The target was a 2Fe-2S ferredoxin-type domain-containing protein from bacteria; domains of this family hold an iron-sulfur cluster through cysteine side chains and typically carry electrons. The site studied here poses a mixed chemical problem: acidic helices, scattered arginines and a small nonpolar patch lie side by side, so a binder must match charge in one place and bury greasy surface in another. The binder was an antibody Fv with a heavy chain (HC) and a light chain (LC). All structures and binding outcomes described here were computed; none was measured in the laboratory.

Target sequence: MTMVTFISADGENRLEVDAPAGAVLLEVAQAAGQPLEGTCEGQMACSTCHVIVDAADFDRLPRASEDEEDMLDLAAAATRTSRLACQIILSEQLDALTVRIPGEFNNMQGM

Starting design, HC then LC: VH: EVQLQESGPSLVKPSQTLSLTCSVTGDSVSNYEWSWIRKFPGNKLEYMGYIDSFLDTNYHPSLKSRISITRDTSKNQYYLQLNSVTTEDTATYYCARVYSSYWGQGTSVTVSS VL: DIVLTQSPATLSVTPGDSVSLSCRASQSVSYSLHWYQQKSHESPRLLIKYIDMRLSGIPSRFSGSGSGTDFTLSINSVETEDFGMYFCQQDFQNQSTFGGGTKLEIK

Modelled complex:
């Protein structure tokens, strides 16, 4: 089980949920009511599932694929620790994962 | 397009505080991570630190006691303050958006009596 | 701090030559190693991120390779616009450092 923490863009709302190994982070977020659209349904055709991974957790994730990085390069608010939630599969070795949801001002559609 | 421009004094006396401004257009400083990097004579680069969208800062350990990076979203600017400068702080200072090729043109600062 | 040692300090080449620039880390930086170019009187430009991922608009003659502690930037058939400084940067665990740079100059 991975303890996933979702932090709102303004930092004022935190939600913790447990998710099993093999879960896709986008689906965990949507099930938890987080504002991640994933309009391409995980096919990396858009950046609407952009999350900002906590720096302490980022290096514990496998390197993003070249396709994911290409999508992130197009994202309006991408940071060094940005990932696409549709591409993050929770592993058994991952005990915790904290991500922030980009806010209205970080609208990924602004591209 | 995103553009960054440094401004501030070109000459600062030893023991004073160096204060630089980065003016950002084409995006909001409330988003992304914003950094300061400097290039010493002899072409050595030093990553000084950044401020993130949550106002958390990350500084190079050798500078942590005398550096401050802040921002002002109403002016769409972010700032470098470096206290107690010495001649060793003479460098070209760049502001840059982290994880991008968006850099300012750089501003040359000389620390001298 | 993670120290990045670049070698050689200077490469003098003729346009058309192929070159390899080395970056060695004092400890593993995993895949968090990036390459910048800085031409005379210009700001640094990110060429390659995460060892081998060329940014959009970077010519295919630039390529990166390596792992862990040993990394290489290769330029196949150097062009006149390629002369300048090349820096590696690591940002493993949010602690960014630059290498000392390699100057690529015309022979």
């Amino acid at each position: 089980m991975t303890m996933v923490t979702f932090i709102s863009a303004d930092g004022e709302n935190r939600l913790e949920v447990d998710a099993p190994a093999g879960a896709v982070l986008l689906e965990v977020a949507q099930a938890a009511g987080q504002p991640l659209e994933g309009t391409c349904e995980g096919q990396m055709a858009c950046s609407t599932c952009h999350v900002i991974v906590d720096a302490a957790d980022f290096d514990r994730l496998p390197r993003a694929s070249e396709d994911e990085e290409d999508m992130l390069d197009l994202a309006a608010a991408a940071t060094r620790t940005s990932r696409l939630a549709c591409q993050i599969i929770l592993s058994e070795q991952l005990d915790a994962l904290t991500v922030r949801i980009p806010g209205e001002f970080n609208n990924m559609q602004g591209m | 397009e995103v553009q960054l421009q440094e401004s501030g004094p070109s000459l600062v006396k030893p023991s004073q505080t160096l204060s630089l401004t980065c003016s950002v257009t084409g995006d909001s400083v409330s988003n992304y991570e914003w950094s300061w990097i400097r290039k010493f004579p002899g072409n050595k680069l030093e990553y000084m630190g950044y401020i993130d969208s949550f106002l958390d800062t990350n500084y190079h350990p050798s500078l942590k006691s005398r550096i401050s990076i802040t921002r002002d979203t109403s002016k769409n600017q972010y700032y470098l303050q470096l206290n107690s400068v010495t001649t060793e702080d003479t460098a070209t200072y760049y502001c840059a958006r982290v994880y991008s090729s968006y850099w300012g043109q750089g501003t040359s600062v000389t620390v001298s009596s | 701090d993670i120290v990045l040692t670049q070698s050689p300090a200077t490469l003098s080449v003729t346009p058309g030559d192929s070159v390899s620039l080395s970056c060695r880390a004092s400890q593993s930086v995993s895949y968090s190693l990036h390459w910048y170019q800085q031409k005379s009187h210009e700001s640094p430009r990110l060429l390659i991120k995460y060892i081998d991922m060329r940014l959009s608009g970077i010519p295919s003659r630039f390529s990166g390779s390596g792992s862990g502690t040993d990394f290489t930037l290769s330029i196949n058939s150097v062009e006149t616009e390629d002369f300048g400084m090349y820096f590696c940067q690591q940002d493993f665990q949010n602690q960014s450092t630059f290498g000392g740079g390699t100057k690529l100059e015309i022979k």

Residues are numbered sequentially along each chain shown, not by an antibody scheme. On the target, the acids were D59, E66, E69 and D73, the arginines R63, R80 and R100, and the nonpolar patch included A75 to A77, P102 and F105. In the starting model, the LC covered mainly the acids, R63 and R80, while the HC reached A76, A77, T79, R80 and R100.

## Candidate 1: HC F54D

The HC F54D variant was set against the starting design, the first reference, and its predicted binding to the target was found to be inferior. F54, in CDR-H2, had packed against target R100. D54 formed a salt bridge with R100 instead, and LC S32 gained a hydrogen bond to target D59. The likely reason is that one new charge pair did not repay the loss of a large aromatic surface. F54 stayed.

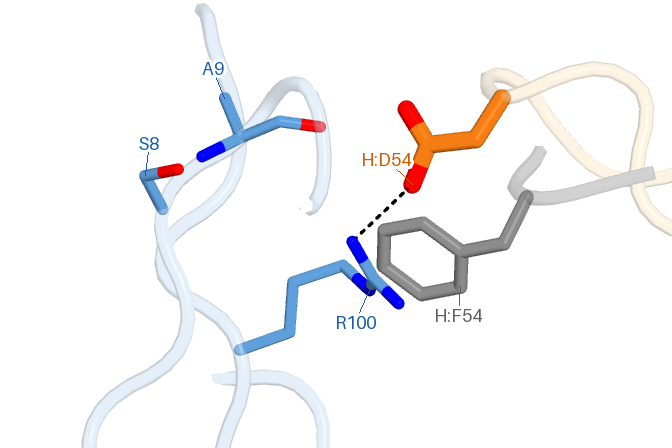
HC F54D near target S8, A9 and R100, with the old side chain gray, the new one orange and the target's residues blue. Dashes in these pictures mark polar contacts in a single prediction; the text follows the consensus of the predictions, so the two can differ.

## Candidate 2: LC K49N/M53N

The LC K49N/M53N variant showed much reduced predicted binding to the target. K49, a framework residue, had made salt bridges with target E69 and D73; M53, in CDR-L2, had packed on R63, E66 and E69. Neither asparagine could be placed reliably in the model. Asparagine carries no charge to answer the acids and offers less nonpolar surface than methionine, which may explain the loss, though the two mutations were not separated. Both were dropped.

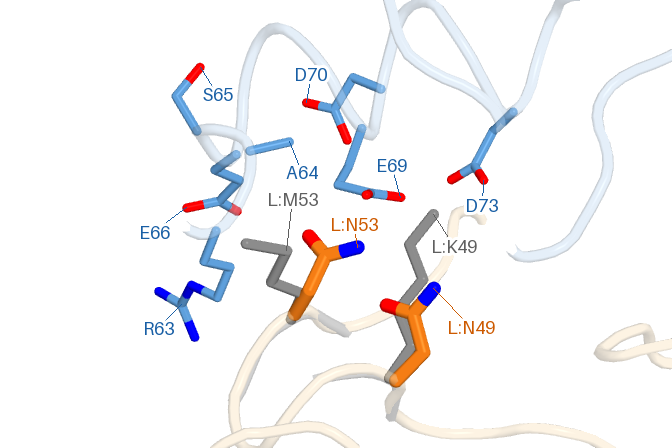
LC K49N and M53N, laid onto the earlier design's pose, near target R63, A64, S65, E66, E69, D70 and D73.

## Candidate 3: HC Y99F/LC Y31R

The verdict on HC Y99F/LC Y31R was strongly reduced predicted binding. HC Y99, in CDR-H3, had hydrogen-bonded to target E69 and packed on T79 and R80. LC Y31, in CDR-L1, had hydrogen-bonded to the backbone of L61 and packed on P62 and R63. The positions of both new side chains remained uncertain. Phenylalanine lacks the hydroxyl needed for the E69 bond, and an arginine near R63 risks repulsion; either could have contributed. The starting design remained the reference.

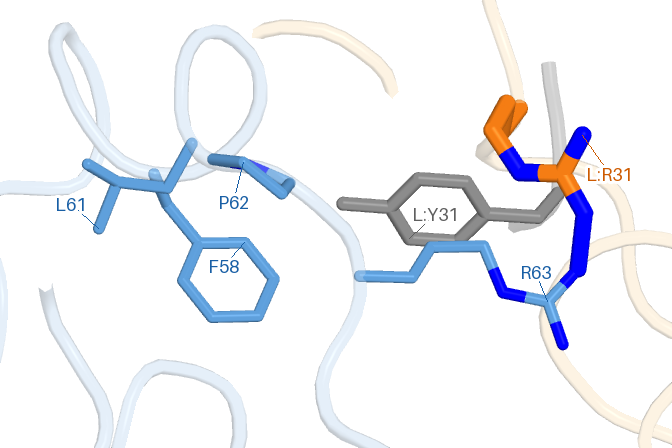
LC Y31R near target F58, L61, P62 and R63.

## Candidate 4: HC Y32R

Set against the best design so far, the HC Y32R variant was found to be superior in predicted binding. Y32, in CDR-H1, had packed on target A76 and A77 and hydrogen-bonded to the backbone of A77. R32 gave these up for a hydrogen bond to the backbone of D73. Elsewhere, LC Y31 gained a hydrogen bond to the backbone of F58, and LC S32 one to D59. A positive charge plausibly suited the neighbourhood of acidic D73. Y32R was carried forward.

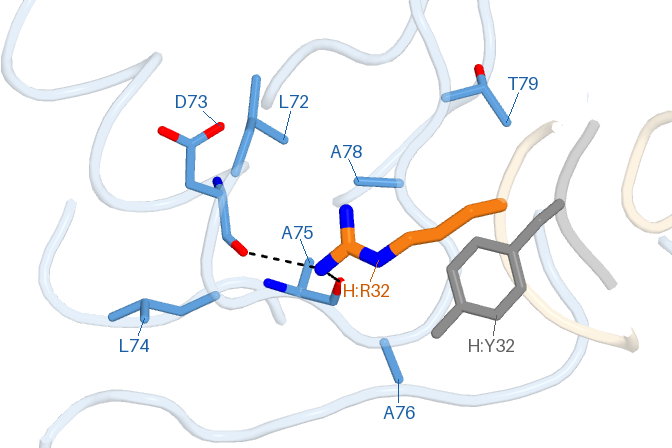
HC Y32R near target L72, D73, L74, A75, A76, A78 and T79.

## Candidate 5: HC N31L

The HC N31L variant showed essentially unchanged predicted binding to the target. N31, in CDR-H1, had made only marginal contact with target A77. L31 packed on F105, and its backbone hydrogen-bonded to the backbone of A77. Leucine is a reasonable partner for an aromatic ring, yet these extra contacts brought no predicted gain, and the contacts do not show why. The mutation was not kept.

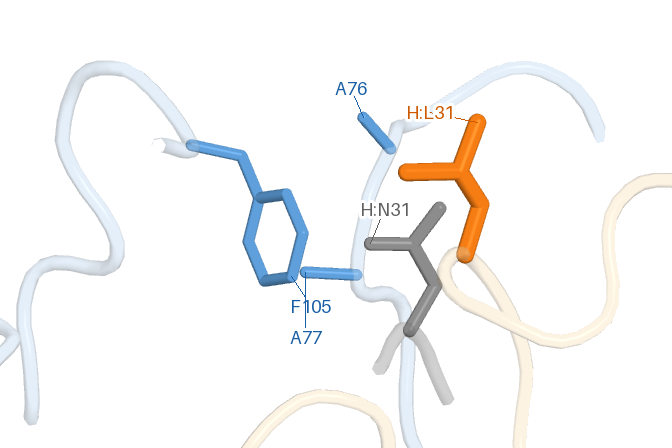
HC N31L near target A76, A77 and F105.

## Candidate 6: LC D91G

The verdict on LC D91G was reduced predicted binding. D91, in CDR-L3, had packed on target R80 while its backbone hydrogen-bonded to the same residue. G91 kept the backbone bond but had no side chain to pack. Removing a negative charge beside an arginine probably accounts for the loss. D91 was retained.

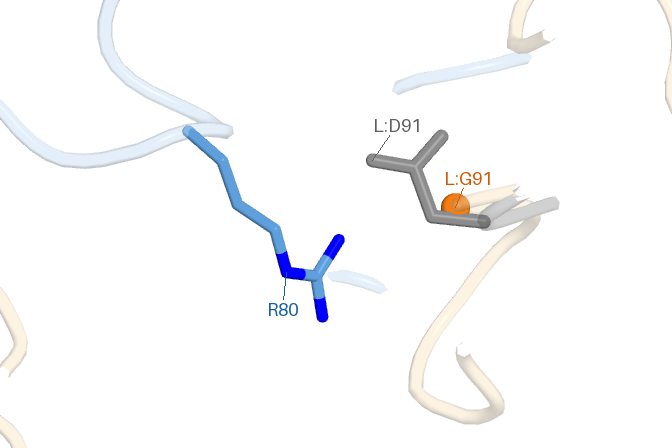
LC D91G near target R80.

## Candidate 7: LC Y31I/N94Q

The LC Y31I/N94Q variant was set against the best design so far, and its predicted binding was found to be far inferior. Y31 had hydrogen-bonded to the backbones of target F58 and L61 and packed on P62 and R63. N94, in CDR-L3, had hydrogen-bonded to R80 and packed on A55. The model gave no dependable placement for either replacement. Isoleucine cannot make the tyrosine's side-chain hydrogen bonds, a plausible part of the loss, but the share due to N94Q is unknown. Neither mutation was kept.

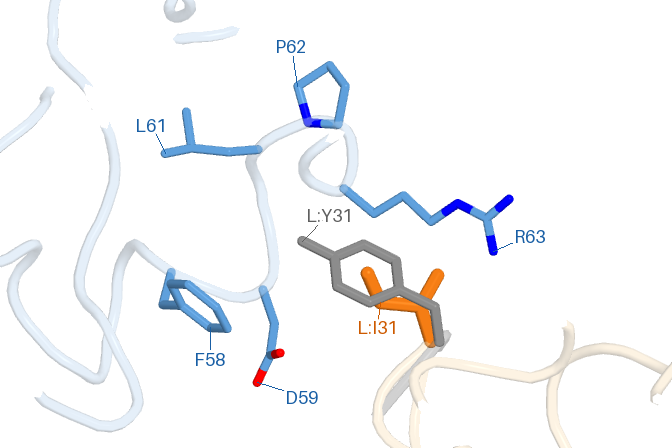
LC Y31I near target F58, D59, L61, P62 and R63.

## Candidate 8: HC Y99G

The HC Y99G variant showed virtually unchanged predicted binding to the target. By this stage Y99 packed only on target R80. G99 made no lasting contact, and LC Y50 also lost its packing on F58. The tyrosine's remaining contact was apparently worth little in this background. With no clear gain, the mutation was not adopted.

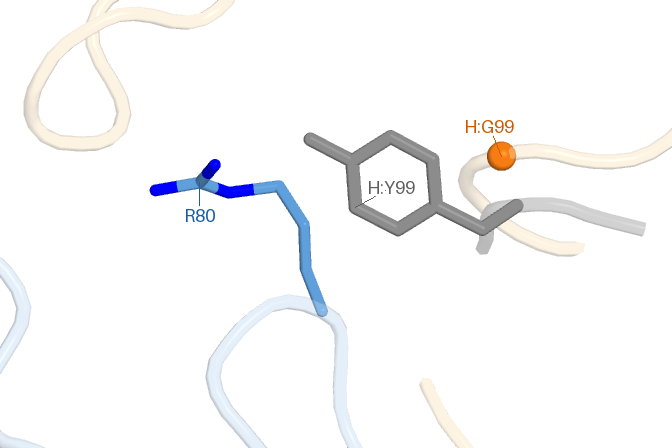
HC Y99G near target R80.

## Candidate 9: HC Y99D/LC I51V

The verdict on HC Y99D/LC I51V was reduced predicted binding. D99 only grazed target R80, where Y99 had packed. LC I51, in CDR-L2, had touched R63 lightly, and V51 did the same. An acid near R80 might have been expected to help, so the contacts do not explain the result, and this pair alone could not assign the blame. Y99 and I51 stayed.

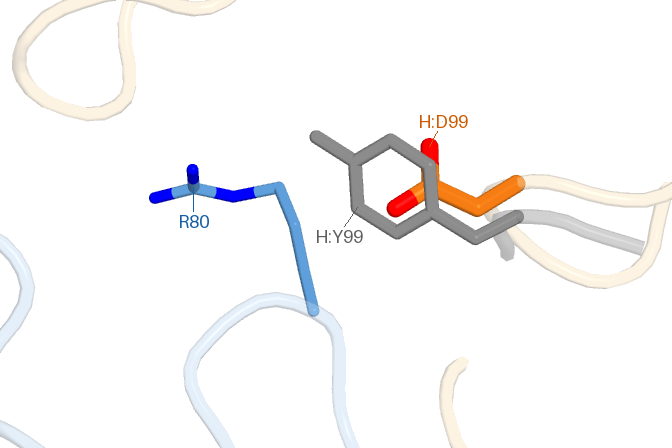
HC Y99D near target R80.

## Candidate 10: LC D52N/M53I

The LC D52N/M53I variant was set against the best design so far, and its predicted binding was found to be far inferior. D52, in CDR-L2, had formed a salt bridge with target R63; N52 kept only a hydrogen bond to it. M53 had packed on R63, E66 and E69, whereas I53 made slight contact with A64, E66 and E69. Loss of the charge pair and of methionine's packing both fit the outcome, but were not tested apart. The pair was rejected.

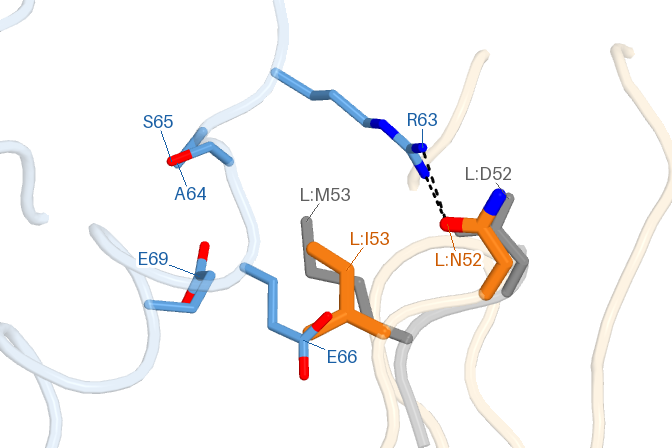
LC D52N and M53I near target R63, A64, S65, E66 and E69.

## Candidate 11: HC S30R/N31L

The HC S30R/N31L variant showed improved predicted binding to the target. S30, in CDR-H1, had made no stable contact; R30 packed on target F105. L31 also packed on F105 and paired backbone to backbone with A77, as it had when tested alone. HC F54 gained packing on A77. Because N31L alone had been neutral in this same background, the gain probably depended on S30R, either by itself or together with L31. Both mutations were carried forward.

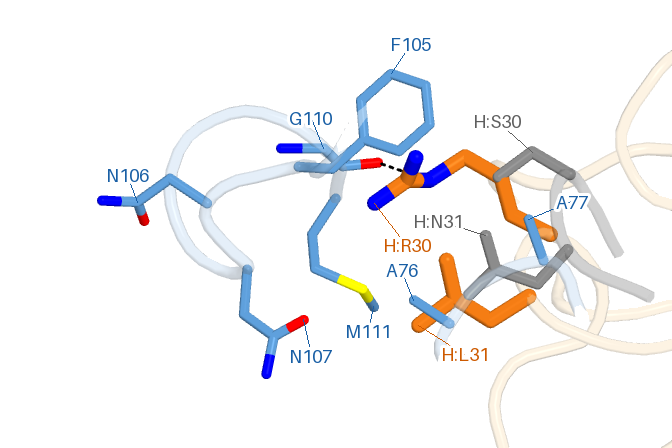
HC S30R and N31L near target A76, A77, F105, N106, N107, G110 and M111.

## Candidate 12: HC F54I/LC S30I

The verdict on HC F54I/LC S30I was reduced predicted binding. F54 now packed on target I52, A77, R100 and P102; I54 kept only R100. LC S30, in CDR-L1, packed on D59 both before and after its change to isoleucine. The smaller, non-aromatic side chain at HC 54 is the likelier cause, although LC S30I was not tested alone. Neither mutation was kept.

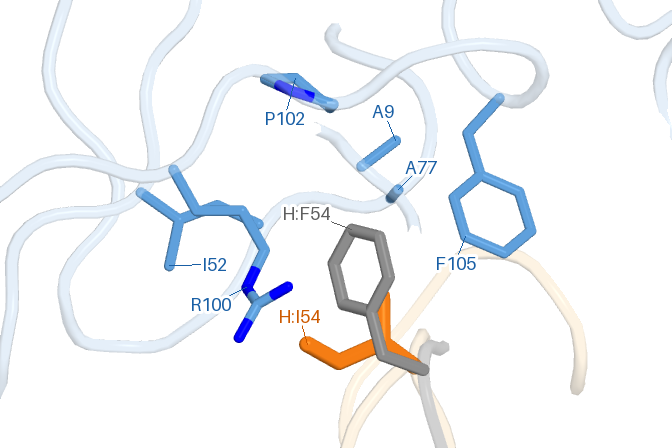
HC F54I near target A9, I52, A77, R100, P102 and F105.

## Candidate 13: HC S53T/LC D52L

The HC S53T/LC D52L variant was set against the best design so far, and its predicted binding was found to be far inferior. HC S53, in CDR-H2, had packed on target A77, and LC D52 had held its salt bridge with R63. Neither new side chain settled into a trustworthy position. Leucine cannot pair with an arginine's charge, which may explain part of the loss; the effect of S53T remains unresolved. Both original residues stayed.

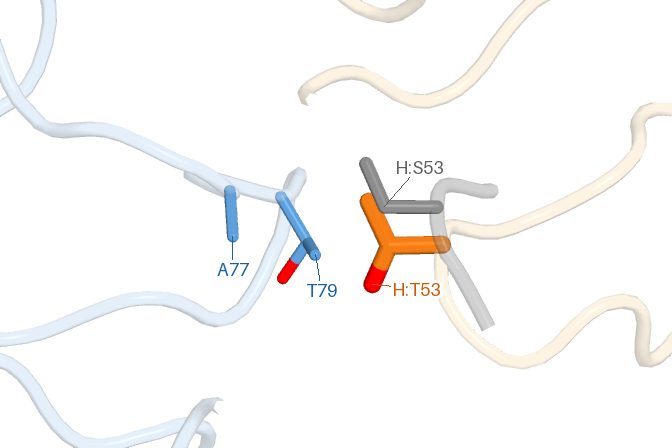
HC S53T near target A77 and T79.

## Candidate 14: HC Y99D

The HC Y99D variant, now without a partner mutation, showed reduced predicted binding to the target. Neither Y99 nor D99 made a stable contact in this background. The differences lay elsewhere: HC R30 lost its packing on target F105, and HC F54 lost A77 and P102. Those losses fit the result, but the contacts do not show how residue 99 caused them. Y99 was retained.

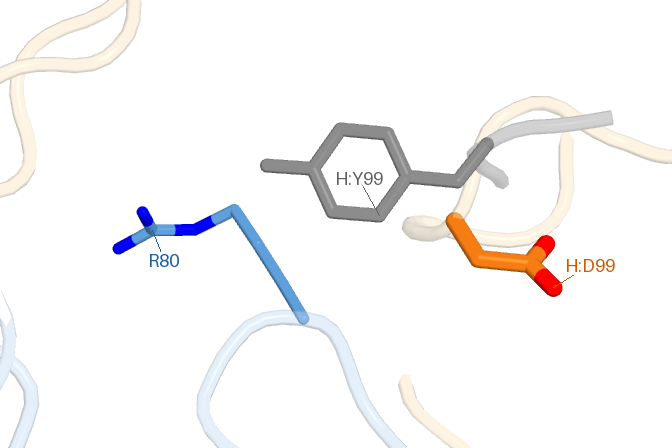
HC Y99D near target R80.

## Candidate 15: HC Y50R/Y99A

The verdict on HC Y50R/Y99A was improved predicted binding. Y50, in CDR-H2, had packed on target R80; R50 placed a like charge close to it. Neither Y99 nor A99 made a stable contact. The backbone of LC Q93 gained a hydrogen bond to R80, while LC D91 lost its salt bridge there. Like charges normally repel, so the contacts do not explain the gain, and the two mutations were not separated. Both were carried forward.

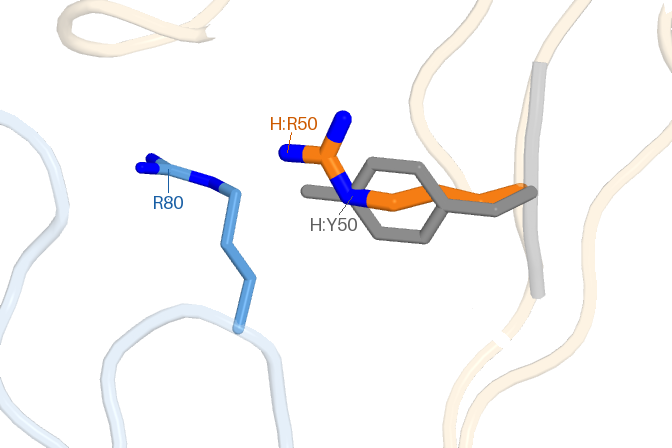
HC Y50R near target R80.

## Candidate 16: HC F54L

The HC F54L variant was set against the best design so far, and its predicted binding was found to be inferior. F54 now packed on target A9, I52, A77, R100, P102 and F105; L54 kept only I52 and R100. HC S53 gained a hydrogen bond to the backbone of A77, but HC L31 lost its packing on F105. Leucine is nonpolar, yet smaller than phenylalanine and without a ring, which probably cost contact. F54 stayed.

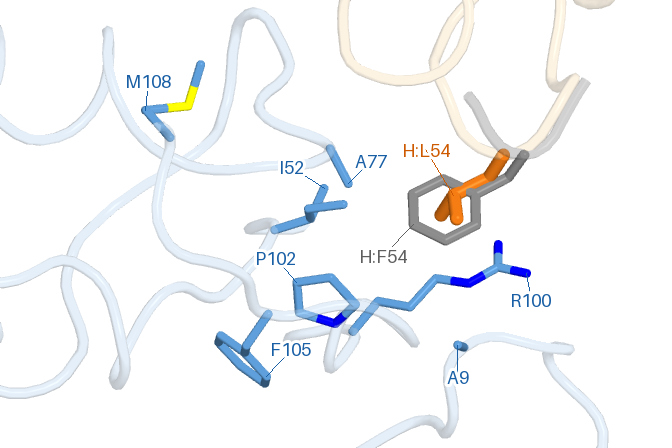
HC F54L near target A9, I52, A77, R100, P102, F105 and M108.

## Candidate 17: HC F54L/LC D52E

The HC F54L/LC D52E variant showed much reduced predicted binding to the target. L54 again packed only on target I52 and R100, and HC S53 again bonded to the backbone of A77. LC E52 kept the salt bridge with R63 and packed on it as well. Since F54L alone had cost less in the same background, adding D52E appeared to deepen the loss. The contacts do not explain why, as the charge was preserved. Neither mutation was kept.

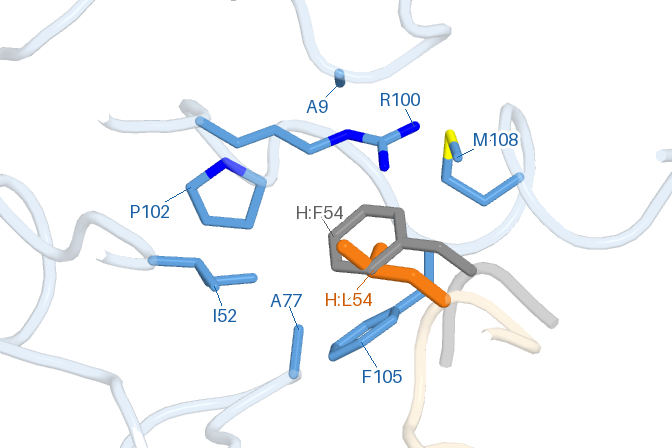
HC F54L, from the variant also carrying LC D52E, near target A9, I52, A77, R100, P102, F105 and M108.

## The final design

The overall best was the design reached with HC Y50R/Y99A. It carried five HC mutations, S30R, N31L, Y32R, Y50R and Y99A, on an unchanged LC, and its predicted binding was far better than that of the starting design.

Final design, HC then LC: VH: EVQLQESGPSLVKPSQTLSLTCSVTGDSVRLREWSWIRKFPGNKLEYMGRIDSFLDTNYHPSLKSRISITRDTSKNQYYLQLNSVTTEDTATYYCARVASSYWGQGTSVTVSS VL: DIVLTQSPATLSVTPGDSVSLSCRASQSVSYSLHWYQQKSHESPRLLIKYIDMRLSGIPSRFSGSGSGTDFTLSINSVETEDFGMYFCQQDFQNQSTFGGGTKLEIK

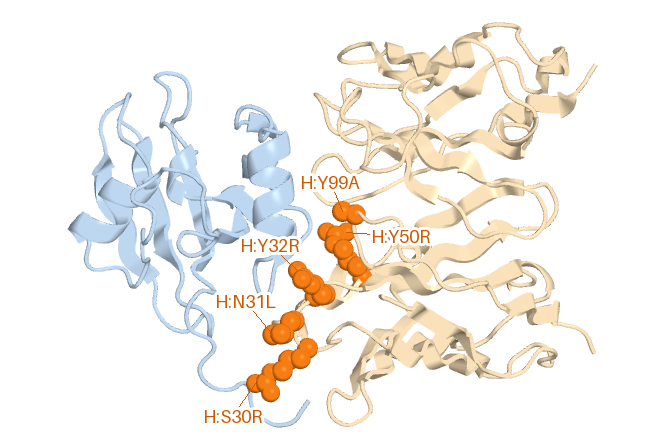
The whole final complex, target pale blue and binder pale orange, with the side chains that differ from the starting design as orange spheres.

## What this target wants from a binder

The predictions favor a large aromatic side chain at HC 54, which reached A9, I52, A77, R100, P102 and F105 in the final model. Aspartate, isoleucine and leucine there all ranked worse, so neither charge nor a smaller nonpolar group was an adequate substitute.

Around the arginines, the predictions favor aspartate at LC 52, facing R63, and at LC 91, beside R80. Asparagine, leucine and glutamate at LC 52 all appeared in much weaker candidates, each with a partner mutation. The glutamate result suggests that charge alone is not enough.

Near the acids, the predictions favor arginine at HC 32, which bonded to the backbones of D73 and A75 in the final model. They also support keeping lysine at LC 49 and methionine at LC 53, though the evidence there comes only from paired changes. Tyrosine at LC 31 combined packing with hydrogen bonds to the target's backbone; candidates with arginine or isoleucine there fared much worse, again alongside other changes.

At HC 30 and 31, arginine with leucine was favored as a pair, while leucine alone was neutral. At HC 99, glycine was tolerated and alanine appeared in the final design, but aspartate is best avoided. Arginine at HC 50 came with a gain that its closeness to R80 does not explain, so it is a result to test alone rather than a rule.